Tuning a helical minibinder against an SMI1/KNR4 family protein

The starting design is a 69-residue minibinder that lays two helices against an SMI1/KNR4 family protein from Brevibacillus. Every structure here is a model, and every binding outcome is a prediction drawn from the modeled interface, not a measurement.

Target sequence: MYHIMRSLLEGSLMKPDIVPILDALKVRLSKGYTLIQEEYTGDLIDVEFQWNEPASKEEIESFTDKTGWVLPDSYKEFLSIHNGAGLFISETHQIFIHSIEEIMQYHASRDKTYPPSWYHVGTFYGHGEYMYIDSEKVKNGREDYIIIIGVGEVTELPVGFETWLSRLIVSQGNRFWSWDNRIE

Starting binder: DESDEEDFLKHLKQFIQNRLARLEESDEYFDEDDLEQVEEDLKFIRKIFLAYFGDGSDDEDEAFEELEE

On the binder's first helix, F8, H11, L12 and F15 cover a largely hydrophobic target patch around V170, F176 and W179. Binder D4 forms a salt bridge with target R167, and binder R19 hydrogen bonds to target Q172. Near the turn between the helices, binder L23 and F30 rest on target L44.

On the second helix, binder Q37 hydrogen bonds to the backbone of target T34 and L35, and binder D41 pairs with target R28. Farther along, binder F44 lies against target A24 and R28, binder I45 and I48 meet target V170, and binder Y52 touches target P16. Each trial alters the best binder so far, called the parent, and is compared with it.

Trial 1 makes the change Y52W, and predicted affinity stays about the same. The tryptophan keeps the tyrosine's contact with target P16 and also reaches target R167, while binder L23 slips off target L44. The larger ring brings no evident net benefit.

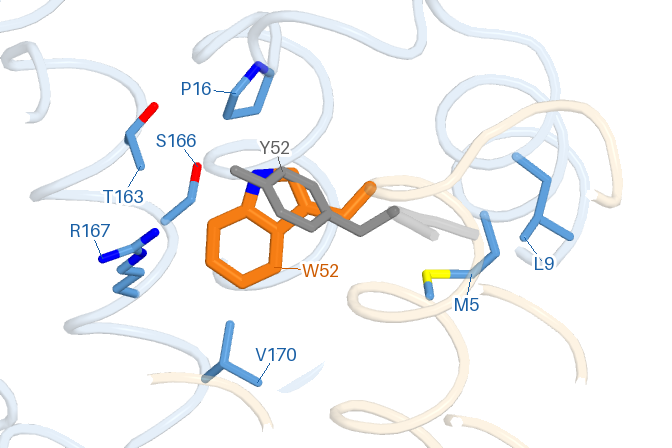
Y52W near target P16, R167 and V170, with the old side chain gray, the new one orange and target residues blue. Each close-up shows one of several predicted models, with close polar atoms joined by dashes; the text goes by what most predictions agree on, which may be fewer bonds.

Trial 2, L23I+F30Y+Y52L, is predicted to bind about as well as the parent. Binder Y30 sits on target L44 as the phenylalanine did, but I23 and L52 lose steady contact with the target. The binder shifts, and its R22 finds a salt bridge with target D43, which may offset the lost packing.

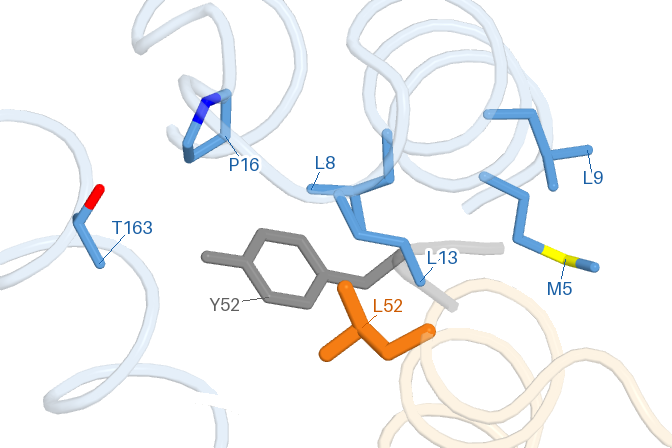
Y52L with target M5, L8, L9, L13, P16 and T163.

With F8W+Q37M+G56K in trial 3, computed binding holds roughly level. Binder W8 touches the same target residues as F8. Binder M37 stays on target Y33 but leaves L35 and cannot make glutamine's hydrogen bonds to the target backbone. K56, in a binder loop, has no lasting partner. The changes could each be harmless, or their effects could cancel.

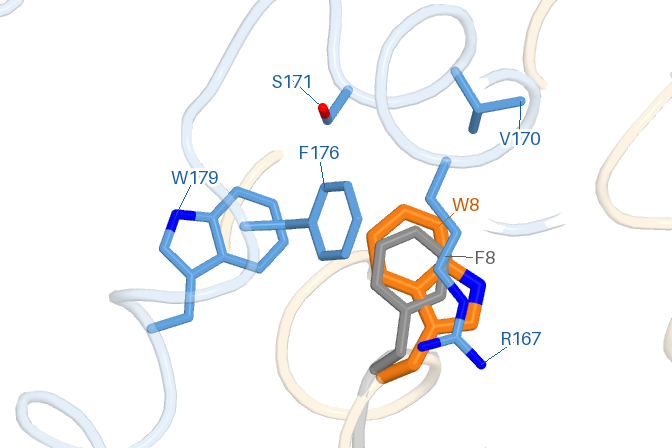
F8W among target R167, V170, S171, F176 and W179.

Trial 4 combines R19Q+L23I+Y52L and leaves predicted affinity essentially unchanged. In the parent, these positions contact target Q37, Q172, L44 and P16. The variant cannot be placed reliably on the target, so the fate of those contacts is unknown.

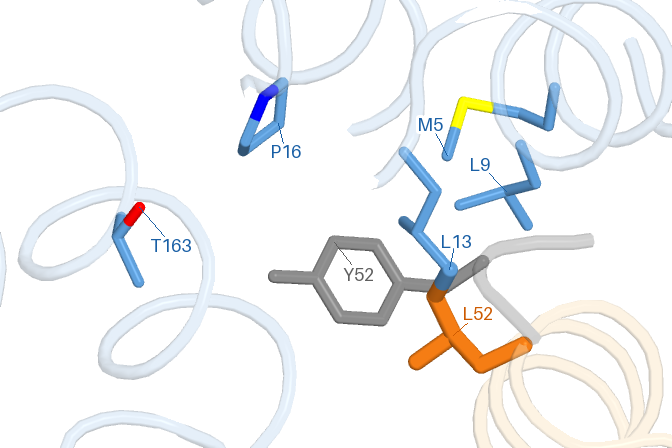
Y52L beside target M5, L9, L13, P16 and T163.

Trial 5, D41V+D55K+G56K, is neither a better nor a poorer predicted binder. Valine cannot keep the salt bridge from binder D41 to target R28, and the two loop positions have no regular target contact in the parent. The variant's placement is too uncertain to show whether anything compensates.

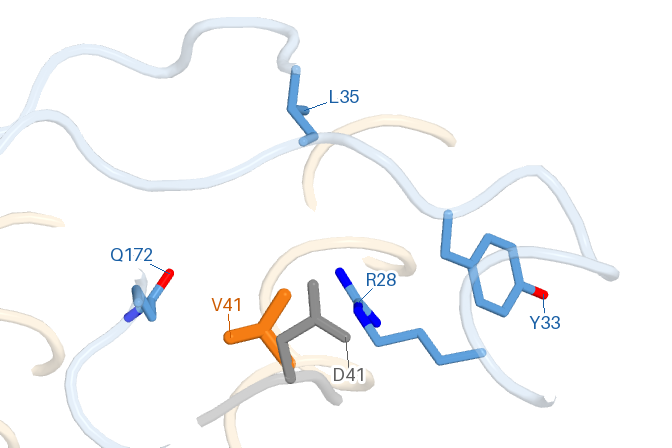
D41V with target R28, Y33, L35 and Q172.

In trial 6, L12K+L23Y+Y52L, computed binding goes down. The replaced binder residues lie against target V170, L44 and P16, respectively. A charged lysine facing the hydrophobic V170 is a plausible cause, but the changes come together and there is no dependable pose to check that against.

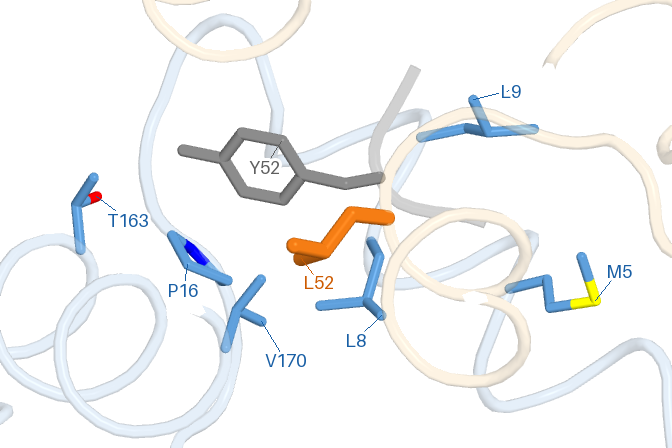
Y52L near target M5, L8, L9, P16, T163 and V170.

Trial 7 tries Y52I alone, with no appreciable change in predicted affinity. Whether isoleucine still meets target P16 is unclear, because the pose is uncertain. Since tryptophan fares much the same, binder position 52 seems to contribute little. The starting design is still the parent.

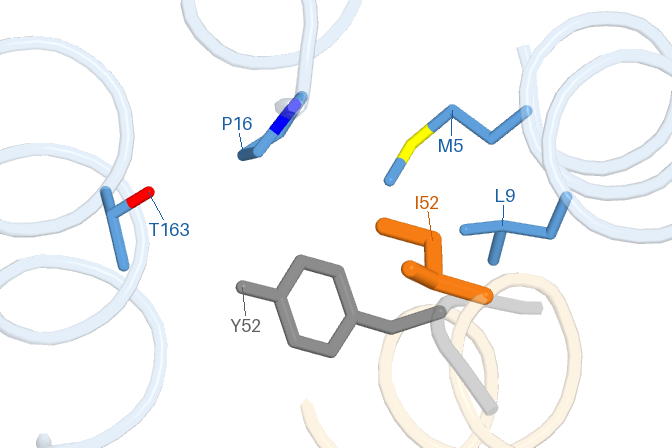
Y52I laid onto the parent's pose, near target M5, L9, P16 and T163.

Trial 8 introduces D7R, and predicted affinity increases. The aspartate has no steady target partner, whereas the arginine forms a salt bridge with target D180. The pose shifts, binder H11 also hydrogen bonds to D180, and binder L23 leaves target L44. A long, positive side chain probably suits this acidic neighbor better than a short, negative one. D7R is carried forward.

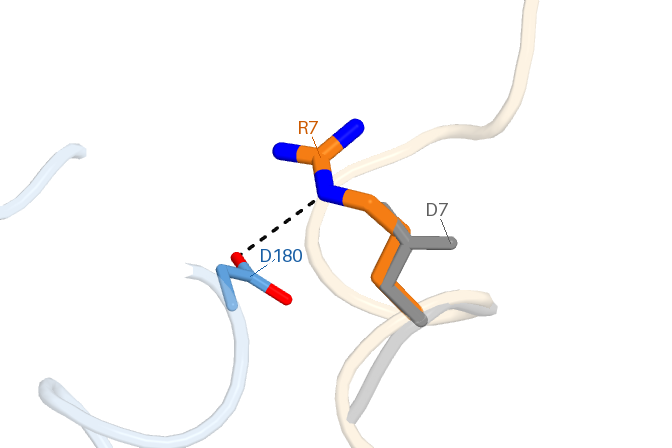
D7R and target D180.

Trial 9 adds D34Q+I45S+F53I and is predicted to bind better. Binder Q34 keeps the aspartate's contact with target L35 and extends to L44. Binder I45 only grazes target V170 in the parent, while S45 hydrogen bonds to that residue's backbone, a reminder that even a hydrophobic residue offers polar partners. Position 53 stays out of the interface.

The binder also settles differently: its N18 packs against and hydrogen bonds to target E39, and its R19 moves its packing from target Q37 to E39. No single change can take the credit, and all three join the parent.

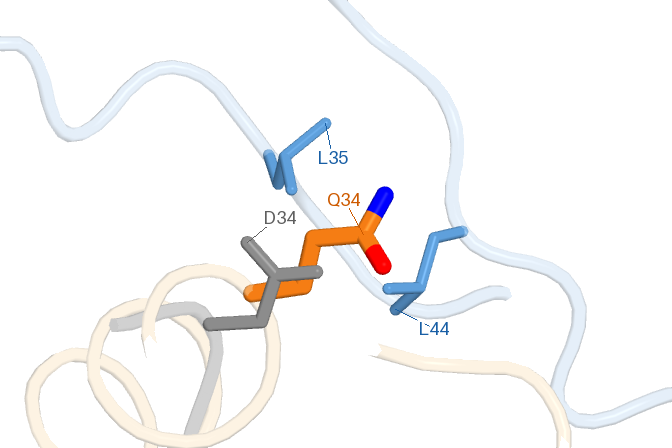
D34Q with target L35 and L44.

Trial 10, F44Y, gives a poorer predicted binder. The parent's phenylalanine now lies on target A24 and I169, both nonpolar, whereas the tyrosine meets target M1 and R28. The pose shifts, and binder F15 and N18 lose target E39. The likely reading is that the added hydroxyl fits poorly in this greasy spot and displaces the ring.

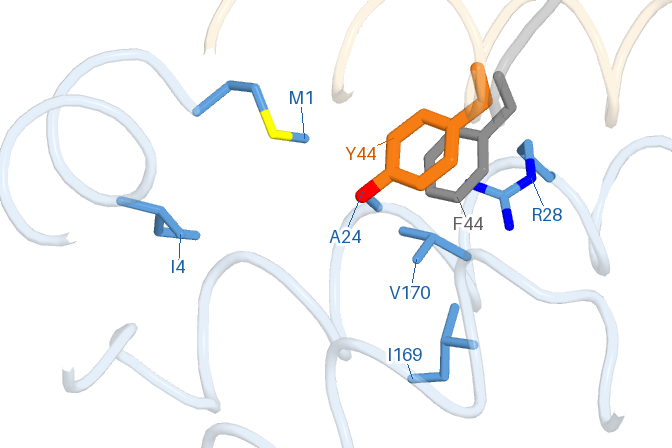
F44Y among target M1, A24, R28 and I169.

With F15M in trial 11, predicted affinity decreases. The phenylalanine spans target E39, S171, N174 and W179, while methionine retains only S171. As the binder moves, its H11 loses the hydrogen bond to target D180 and its N18 leaves target E39. A broad, rigid ring appears to bridge this surface in a way a slender, flexible chain cannot.

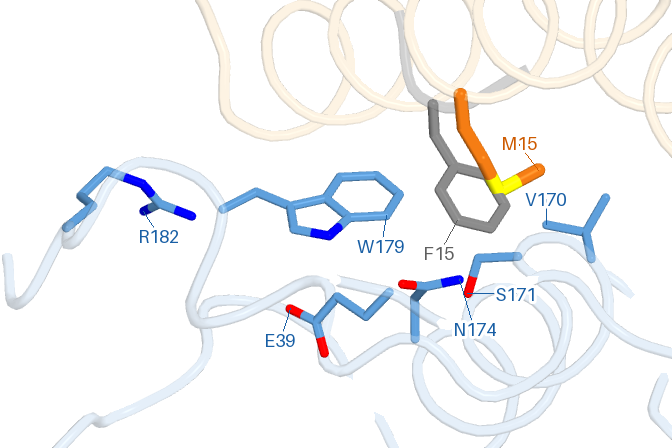
F15M with target E39, S171, N174 and W179.

Trial 12 makes the change F8Y, and computed binding goes down. The tyrosine stays on target R167, F176 and W179 but loses V170. Binder H11 gives up its hydrogen bond to the backbone of target W179, and binder N18 again parts from target E39. Tryptophan was tolerated here in trial 3, though with other changes and an earlier parent, so the hydroxyl is a likelier problem than bulk alone.

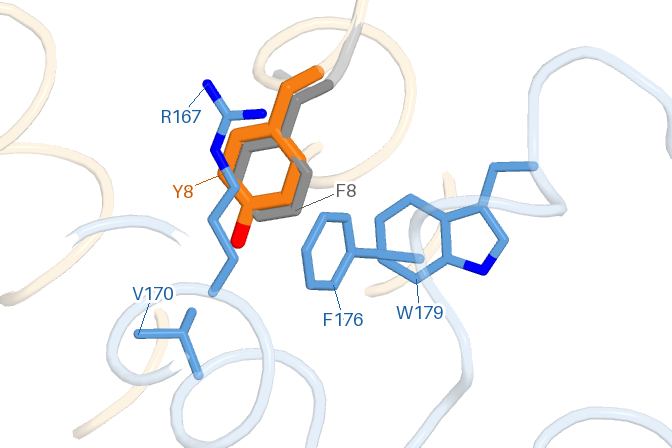
F8Y beside target R167, V170, F176 and W179.

Trial 13, L42I, is a better predicted binder. Neither side chain makes lasting contact with the target. Elsewhere, binder R22 gains packing on target E39 and binder S26 hydrogen bonds to target Q37, while binder R19 loses a hydrogen bond to that glutamine's backbone and binder D41 loses packing on target R28. Direct contacts do not explain the result, though isoleucine's different branching may adjust how the helices sit. L42I is kept.

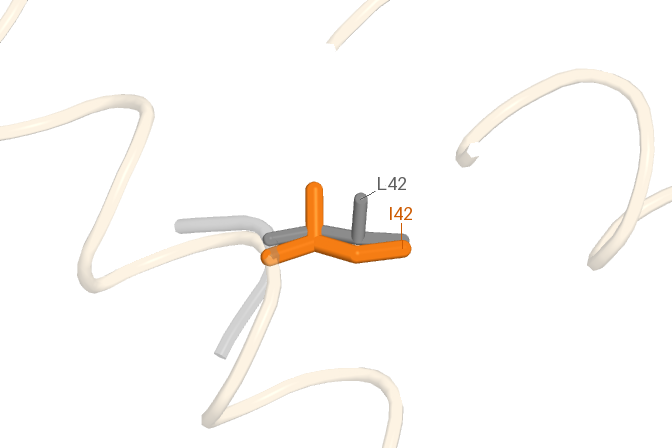
L42I, with no target residue close enough to be drawn.

Trial 14 tests Y52L by itself, and predicted affinity is about level with the parent's. In this design neither tyrosine nor leucine holds on to the target, which fits the earlier indifference of this position. Binder D41 regains its packing on target R28 without evident benefit, and Y52 stays.

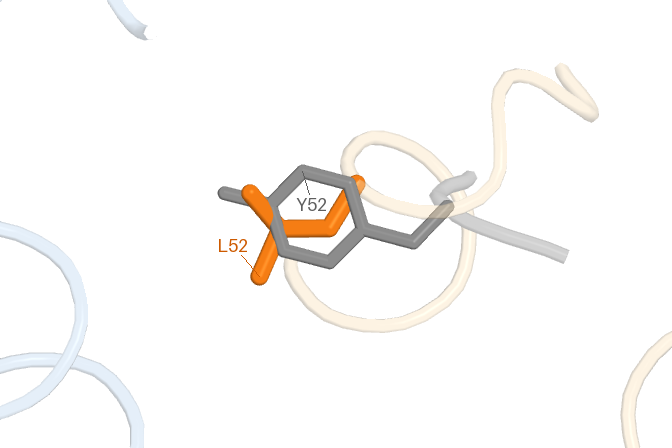
Y52L, with no target residue near enough to appear.

Trial 15 makes R19Q alone and is predicted to bind far worse. The arginine lies against target E39, whereas the glutamine turns to target Q37, packing on it and hydrogen bonding to its backbone. Binder N18 loses its hold on target E39, and the backbone of binder R22 loses a hydrogen bond to target Q37. New packing by binder F15 on target Q172 and binder V38 on target L44 does not make up the difference.

The same change was part of a neutral combination in trial 4, before the binder engaged target E39. Arginine's length and positive charge may therefore matter mainly once the helix sits beside that acidic residue.

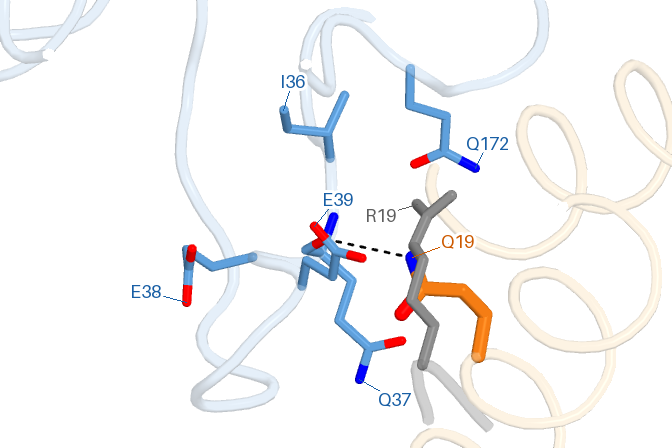
R19Q with target I36, Q37, E38, E39 and Q172.

The best design overall comes from trial 13 and carries D7R+D34Q+L42I+I45S+F53I. It is predicted to bind far better than the starting design, and its interface is modeled with confidence.

Final binder: DESDEERFLKHLKQFIQNRLARLEESDEYFDEDQLEQVEEDIKFSRKIFLAYIGDGSDDEDEAFEELEE

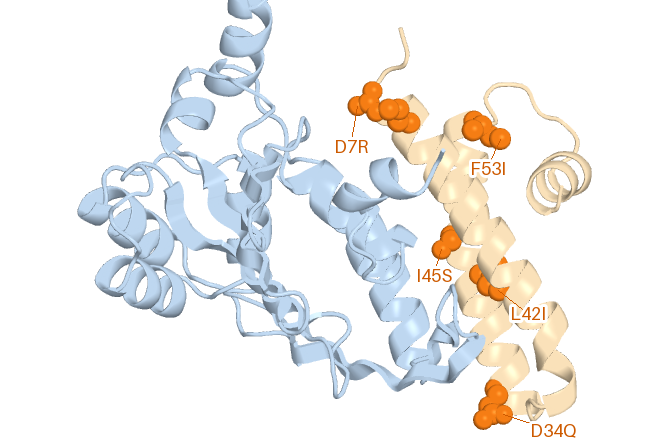
The final complex, with the target pale blue, the binder pale orange and the side chains that differ from the start as orange spheres.

Against this target, the predictions favor a nonpolar center with well-placed polar groups around it. Phenylalanines at binder positions 8 and 15 cover the surface around target W179, and another at 44 sits on target I21, A24 and I169. Binder L12 and I48 add aliphatic packing on target V170.

Around that center, the models favor binder R7 and H11 facing target D180, and binder N18, R19 and R22 gathered at target E39. The best design also has binder Q34 on target L35 and L44 and a small hydrogen-bonding serine at 45, though neither was tested alone, while binder I42 seems to help indirectly. Salt bridges from binder D4 and D41 to target R167 and R28 remain from the start, and binder position 52 accepts several hydrophobic side chains.

The predictions argue against tyrosine at binder position 8 or 44, methionine in place of the ring at 15 and, more tentatively, a charge at 12. Most strongly, they favor keeping arginine at 19 over glutamine once the first helix lies against target E39.